Design review: a minibinder for a Burkholderia Fe-S protein

The target was an Fe-S-cluster containing protein from Burkholderia sp. JKS000303.

Target sequence: MALRVGLDPNKQCGGCTVCCEALNIDTPELKKDAGVMCQNACEAGCSIYENRPDVCRTWYCLWRRIPDMPENCRPDKVRVLFSLDQHLPPRNPFERLYITVRALDDTADWDRPEVSPVIGMLAQISPIPVWLSFQGNKRLLSPPLDVGNAIMKNLPPTDAAQAEQIALWRQRLMRF

Starting binder sequence: QYVYKDVDASWIEEMLKEFDKKMKKFEKKYKKLKKKSNSEKDKEELKRLKFAMKLLKRLKEELEALAN

A model of the two together, with the target as the first chain:
């Protein structure tokens, strides 16, 4: 298996099957819509782990990939999934490459004490967009929605602070 | 391996520069606070900064991988 650099060797999925639920899989070996639990998921994890389709062997959630993300932030425990995503083709400038924070059961899970600091940190530091997602609907968290709307709709800035944010994010998004 | 296709190399280069600027800022803030840290509030802020730096480093590594 060709793993990306940066998988945390001290973390294992264990009994977590959240990606088995979240991923859309459309291969000759396995077909599964996003949001439908995979037929191979069981209480102990993936029953075919060593023989997973290529998409399952090459995709990992950000919890597995970021060192020191707390063990108690494992997606199955907090019911929130952090992922690096792209929409091809992008429907808007903010979907070219982005972070998704998906609440699996309830948007209140974004406010868990294990989760909300991570969300806040991503929104503060990430130079790529951060989206909150629930039940197939996404809401832009970073940039702030008013800035995002101004860019999407080519609206004039409301003040100097917003103008600075618009310029910063146009630079980050480059060439839409 | 997660592969992002059709990513403009100039876009990635600009994002990498921004990551480096943020990393330097956090490193300076961390060093200052570490020398003065004595309260629970300061210890919590050091944890936040350390996590922020690791998160930034990981995101930078993801972007570097896309460039190759």
């Amino acid at each position: 298996m060709a793993l990306r650099v940066g998988l945390d060797p001290n973390k294992q999925c264990g009994g977590c099957t959240v990606c088995c639920e979240a991923l859309n899989i459309d291969t000759p070996e396995l077909k599964k819509d996003a949001g439908v639990m995979c037929q191979n998921a069981c209480e102990a994890g993936c029953s075919i782990y060593e023989n997973r389709p290529d998409v399952c062997r090459t995709w990992y959630c950000l919890w597995r990939r970021i060192p020191d993300m707390p063990e108690n932030c494992r997606p199955d425990k907090v019911r929130v999934l952090f992922s690096l995503d792209q929409h091809l083709p992008p429907r808007n400038p903010f979907e070219r490459l982005y972070i998704t924070v998906r609440a699996l059961d309830d948007t209140a899970d974004w406010d868990r004490p294990e989760v909300s600091p991570v969300i806040g940190m991503l929104a503060q530091i990430s130079p790529i967009p951060v989206w909150l997602s629930f039940q197939g609907n996404k809401r832009l968290l970073s940039p702030p929605l008013d800035v995002g709307n101004a860019i999407m709709k080519n609206l004039p800035p409301t003040d100097a602070a917003q103008a600075e944010q618009i310029a910063l994010w146009r630079q980050r998004l480059m060439r839409f | 391996q997660y592969v992002y296709k059709d990513v403009d190399a100039s876009w990635i280069e600009e994002m990498l520069k921004e990551f480096d600027k943020k990393m330097k800022k956090f490193e300076k803030k961390y060093k200052k606070l570490k020398k003065k840290s004595n309260s629970e509030k300061d210890k919590e802020e050091l944890k936040r900064l350390k996590f922020a730096m690791k998160l930034l480093k990981r995101l930078k590594e993801e972007l570097e991988a896309l460039a190759n």

All structures and binding effects described here were computed, and none was measured in an experiment.

Round 1 combined Q1T, D8Y and L55M and was predicted to leave binding about the same, so the starting design remained the current lead. Binder Met55 kept the leucine's contacts with target Ile66, Leu122 and Ile125 and added Met121, suggesting that either hydrophobic side chain fit. Binder Tyr8 newly reached target Gln86 and Arg96, with no net benefit.

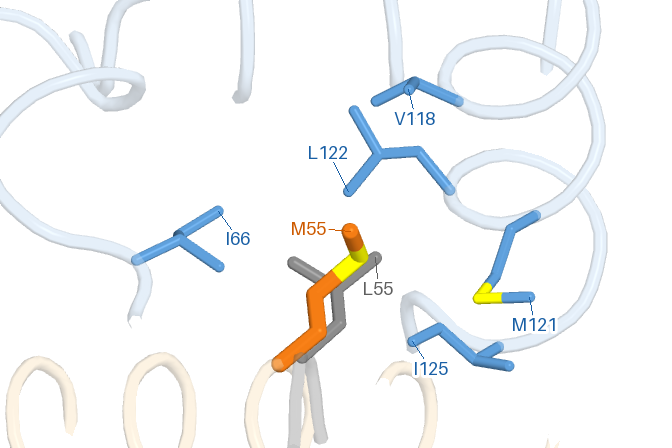
L55M, with the old side chain in gray, the new one in orange, and target Ile66, Met121, Leu122 and Ile125 in blue. Throughout, dashed lines are the polar contacts of just the one model drawn; some don't hold up in repeat predictions, and the text doesn't count them.

Round 2, with Q1N, Y4G and R58H, made little difference to predicted binding and was not kept. Binder Gly4 gave up the tyrosine's contact with target Gln86. Binder His58 lost the arginine's hydrogen bond to the target Arg65 backbone but still lay against Arg65 and Ile66.

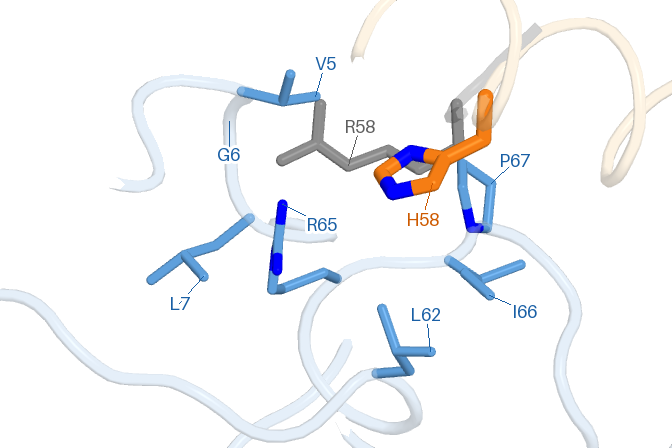
R58H beside target Val5, Arg65, Ile66 and Pro67.

The swaps A52E, K54L and L63Y in round 3 were predicted to weaken binding, and the variant could not be placed reliably on the target. Binder Ala52 had rested on target Met121, a hydrophobic neighbor probably unsuited to glutamate, and binder Lys54 had formed a salt bridge with target Asp68. No swap could be blamed individually.

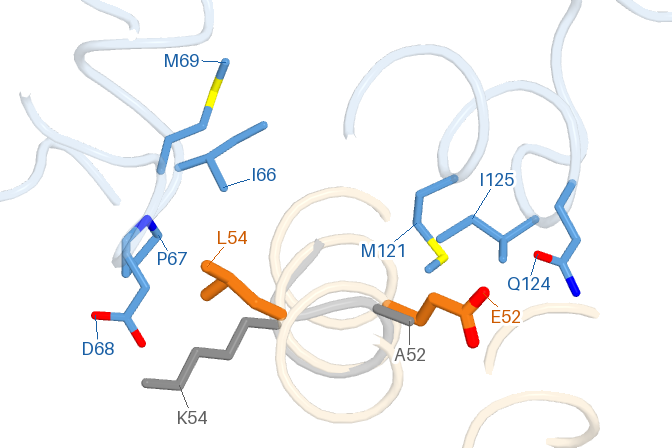
K54L and A52E laid onto the earlier design's pose, near target Asp68, Met121 and Ile125.

Round 4 tried E61D alone, and predicted binding was essentially unchanged. Binder Glu61 had no lasting target contact to lose, although the variant's placement was uncertain. The current lead stayed.

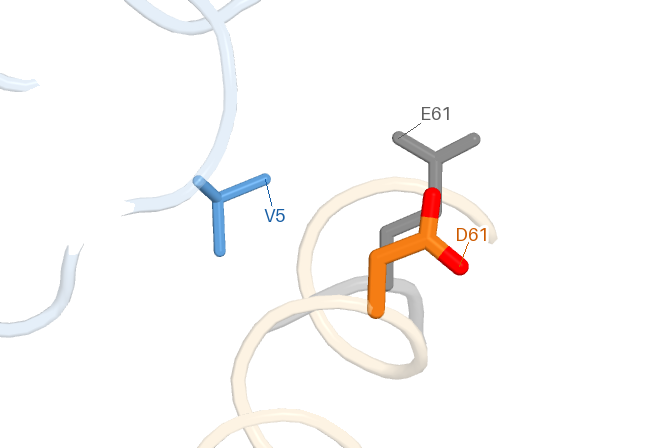
E61D near target Val5.

In round 5, D6G, F51Q and E62Q together were predicted to strengthen binding, and the variant became the current lead. Binder Glu62 had formed a salt bridge with target Arg65. Gln62 instead hydrogen-bonded to that side chain and to the backbones of target Gly6 and Arg65. An amide can both donate and accept hydrogen bonds, which may explain the fit, though the credit was shared. Binder Gln51 traded the phenylalanine's contacts with target Met69 and Val118 for Met121, while binder Gly6 only grazed the target.

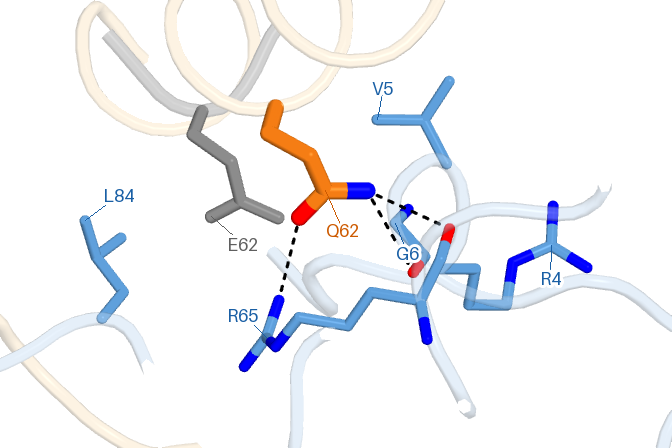
E62Q with target Gly6, Arg65 and Leu84.

Round 6 introduced Y2H, W11M and L63W, which were predicted to weaken binding sharply. No dependable pose emerged. Binder Trp11 had packed against target Leu97, Ile128, Arg175 and Phe176 and hydrogen-bonded to the Arg172 backbone, a role methionine probably could not fill. The other swaps also altered contacts, those of binder Tyr2 with target Thr58 and Trp59 and of binder Leu63 with target Pro127.

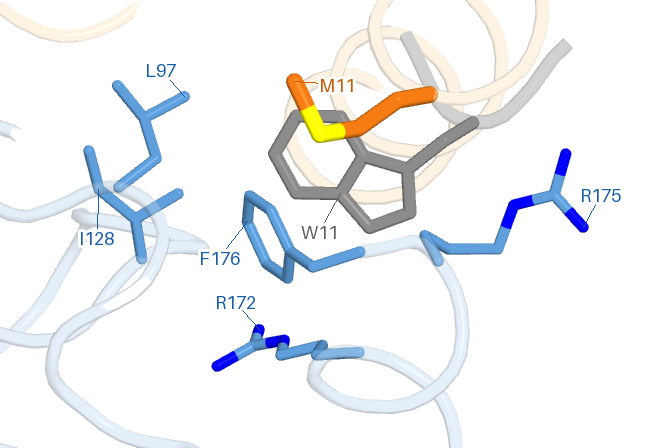
W11M among target Leu97, Ile128, Arg172, Arg175 and Phe176.

A large loss of binding was predicted for round 7's E18P, Q51S and E61R, and the pose was uncertain. Proline removed binder Glu18's salt bridge with target Arg172 and may have distorted the first helix. Serine also shortened the binder side chain that had touched target Met121.

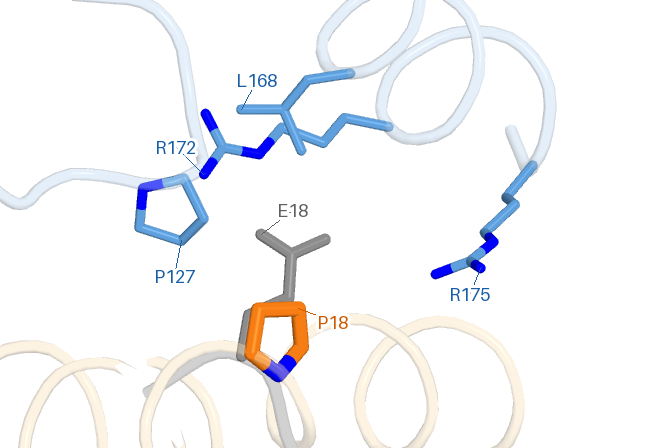
E18P laid onto the earlier design's pose, near target Pro127, Arg172 and Arg175.

W11E, alone in round 8, was predicted to weaken binding greatly. The variant had no trustworthy pose, but the loss could be assigned to binder position 11. A small, charged side chain presumably could not replace the broad indole ring against target Leu97, Ile128 and Phe176.

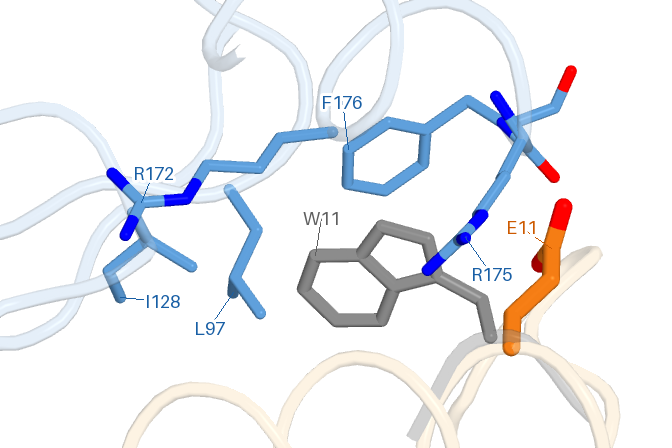
W11E laid onto the earlier design's pose, near target Leu97, Ile128 and Phe176.

Round 9 brought Y4K, E18K and Q62L, and predicted binding weakened severely, with no settled placement. In the current lead, binder Tyr4 packed on target Leu84, Gln86 and Leu97 and hydrogen-bonded to the Leu84 backbone. Besides removing that ring, the swaps put a positive charge where the binder had paired with target Arg172 and stripped binder position 62 of its hydrogen-bonding amide. Any of these could have contributed.

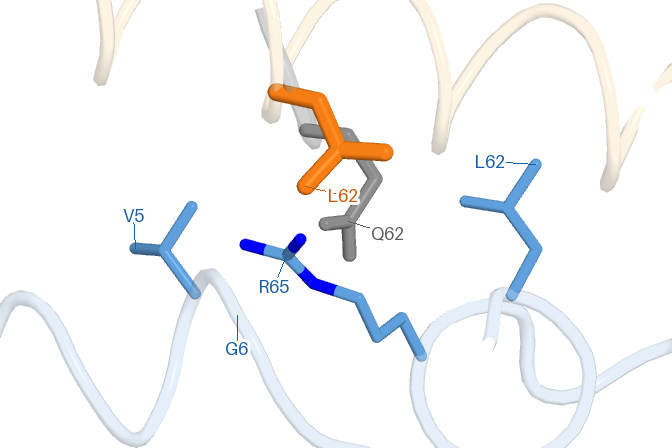
Q62L beside target Val5, Gly6 and Arg65.

With Y4G, W11E and L56N, round 10 was predicted to weaken binding markedly and yielded no reliable pose. W11E had already done as much alone, so little could be learned about removing binder Tyr4 or making binder Leu56 polar beside target Ile125.

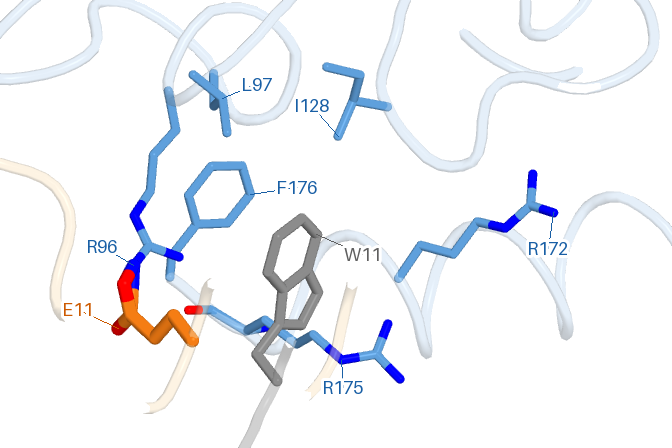
W11E with target Arg96, Leu97, Ile128 and Phe176.

Round 11 paired W11N with L59S and Q62N and was predicted to weaken binding substantially. The model could not position this variant with confidence. Beyond the loss of binder Trp11, serine was probably too small and polar to replace binder Leu59 against target Ile99, Ile125 and Ser126. The shorter binder Asn62 may also have fallen short of the glutamine's partners.

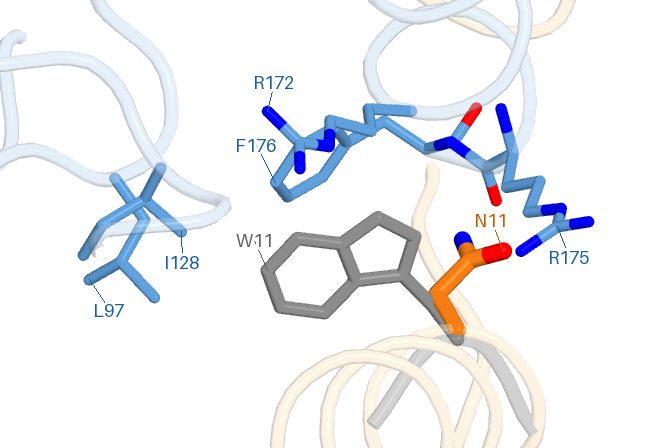
W11N laid onto the earlier design's pose, near target Leu97, Ile128 and Arg172.

The single swap K22I in round 12 was predicted to strengthen binding and gave a new current lead. Binder Lys22 had only brushed target Gln124, whereas Ile22 packed on Pro127, Leu173 and Met174, a nonpolar patch that likely suited it better. The pose shifted as well. Binder Met15 and Glu18 reached target Arg170, binder Trp11 exchanged target Ile128 for Arg96, and binder Tyr2 left target Thr58 and Trp59.

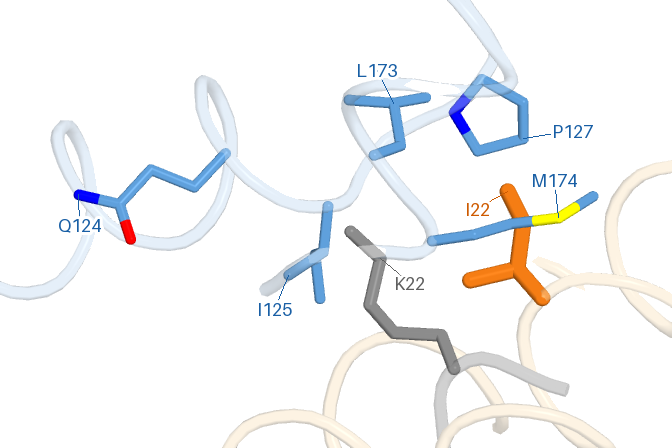
K22I with target Gln124, Pro127, Leu173 and Met174.

For round 13, W11E, M15T and Q51K were predicted to weaken binding heavily. In a shifted pose, binder Glu11 formed a salt bridge with target Arg96 but lacked the tryptophan's packing on Leu97. Binder Thr15 touched target Phe176 instead of Pro127 and Arg170, and binder Ile22 lost target Leu173. The new charge pairing apparently could not make up for the lost packing.

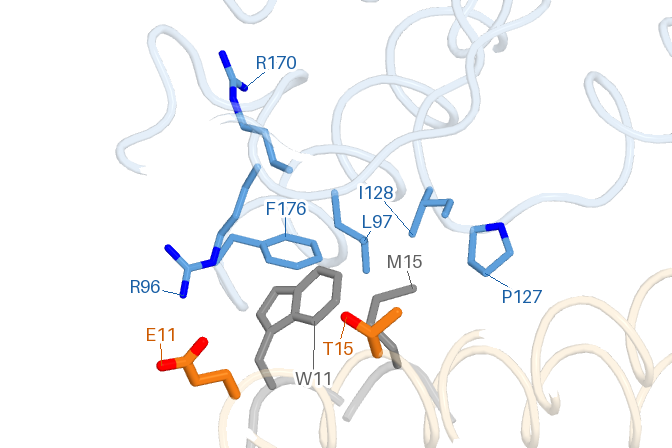
M15T and W11E near target Arg96, Leu97, Pro127 and Phe176.

Round 14 combined Q1N, R58H and A65E, was predicted to strengthen binding, and supplied the next current lead. Binder His58 kept the arginine's packing on target Ile66 and Pro67 and added a hydrogen bond to Asp68. Binder Glu65 settled against target Val5 and Gly6, and binder Tyr2 regained target Trp59. Q1N and R58H had been part of a neutral set in round 2, so the gain may have depended on A65E, the intervening swaps, or keeping binder Tyr4.

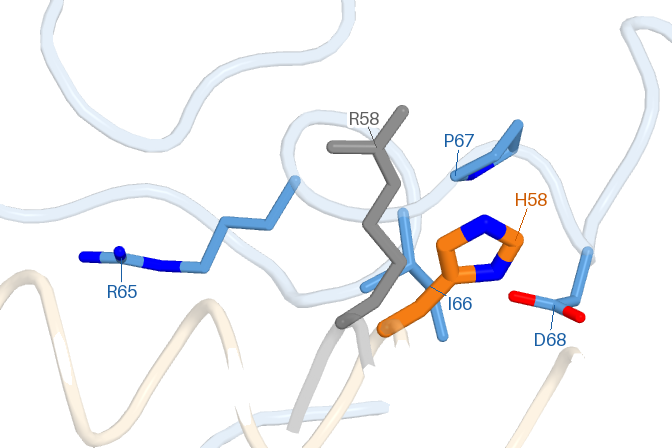
R58H beside target Ile66, Pro67 and Asp68.

E18L, R48H and K54R followed in round 15 and were predicted to weaken binding considerably. Binder Arg54 gained a salt bridge with target Asp68, but binder His48 lost the arginine's packing on target Phe176, and binder Leu18 touched target Arg172 in place of Arg170. Binder Ile22 also came away from target Leu173. These losses plausibly outweighed the salt bridge.

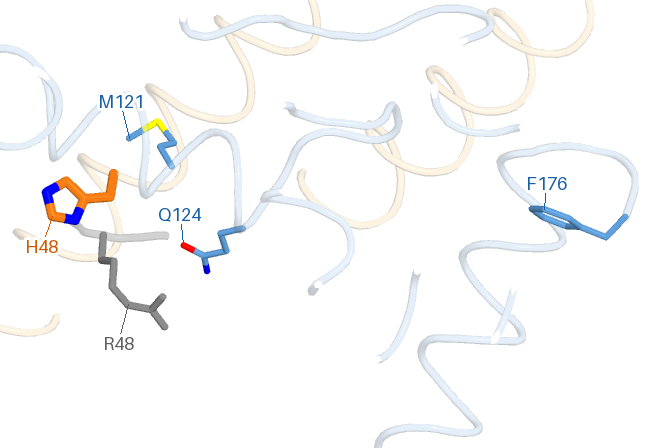
R48H near target Met121, Gln124 and Phe176.

Round 16 tested N38K, which was predicted to leave binding much as it was, and the current lead was retained. Neither side chain at this binder loop position made a steady target contact.

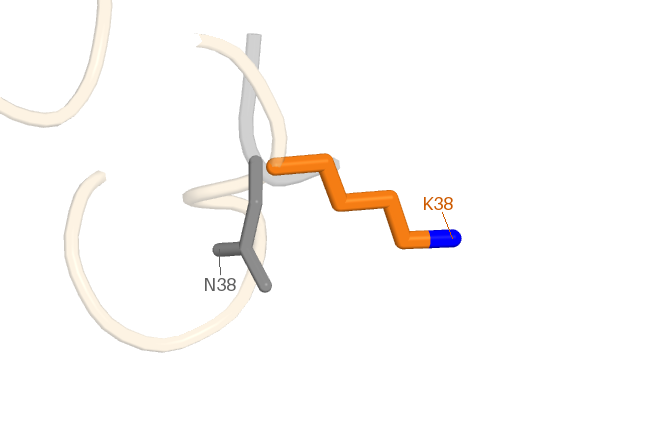
N38K, with no target residue close enough to be drawn.

In round 17, K5Y, W11Q and Q62Y were predicted to weaken binding. Binder Tyr5 lost the lysine's backbone hydrogen bond to target Gln86, and binder Gln11 only skimmed target Arg96. Binder Tyr62 found the target Tyr60 backbone but gave up the glutamine's hydrogen bonds to Gly6 and Arg65. Binder Tyr4 also left target Leu84, so several losses could have contributed.

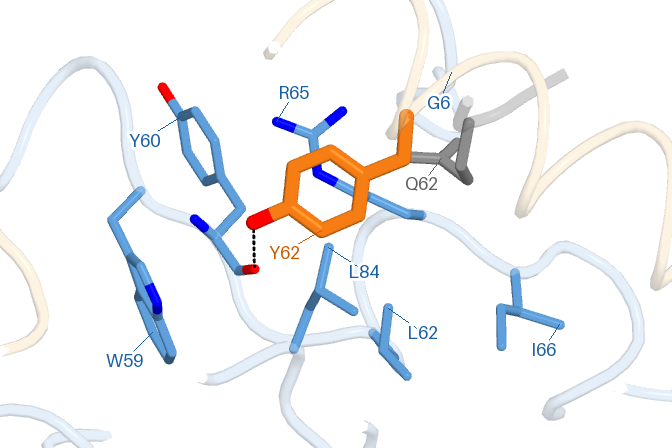
Q62Y with target Gly6, Tyr60, Arg65 and Leu84.

The best design overall came from round 14 and carried Q1N, D6G, K22I, F51Q, R58H, E62Q and A65E. It was predicted to bind far more strongly than the starting design, with a confidently modelled interface.

Final binder sequence: NYVYKGVDASWIEEMLKEFDKIMKKFEKKYKKLKKKSNSEKDKEELKRLKQAMKLLKHLKEQLEELAN

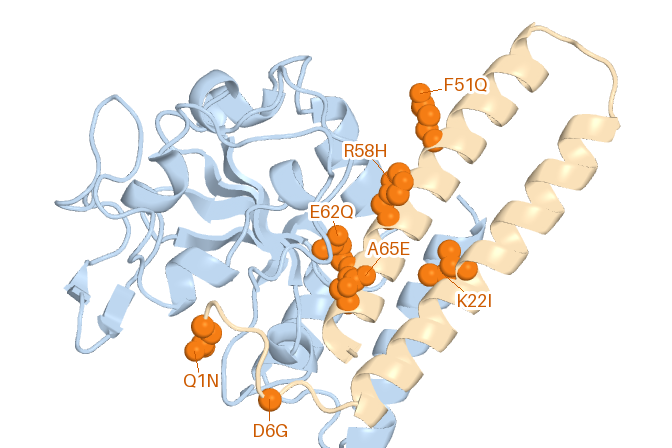
The whole final complex, with the target in pale blue, the binder in pale orange and side chains that differ from the start as orange spheres.

The predictions favored a hydrophobic interface edged with hydrogen bonds. The clearest preferences, each supported by a single swap, were tryptophan at binder position 11, against target Arg96 and Leu97, and isoleucine at 22, against target Pro127, Leu173 and Met174. Nonpolar binder residues at 26, 52, 55, 56 and 59 covered the target surface around Ile99, Met121, Leu122 and Ile125, while binder Tyr2 and Tyr4 laid their rings on target Trp59 and Leu84, respectively. With less certainty, since they arrived in combinations, the predictions favored binder Gln62 for target Gly6 and Arg65 and binder His58 for target Asp68.

They argued against replacing binder Trp11, as every variant lacking it had weaker predicted binding. Combined swaps also suggested avoiding proline in the binder's first helix, charged or polar groups at its positions 52 and 59, and the loss of its Glu18, Arg48 or Gln62. New salt bridges did not rescue designs that had given up packing.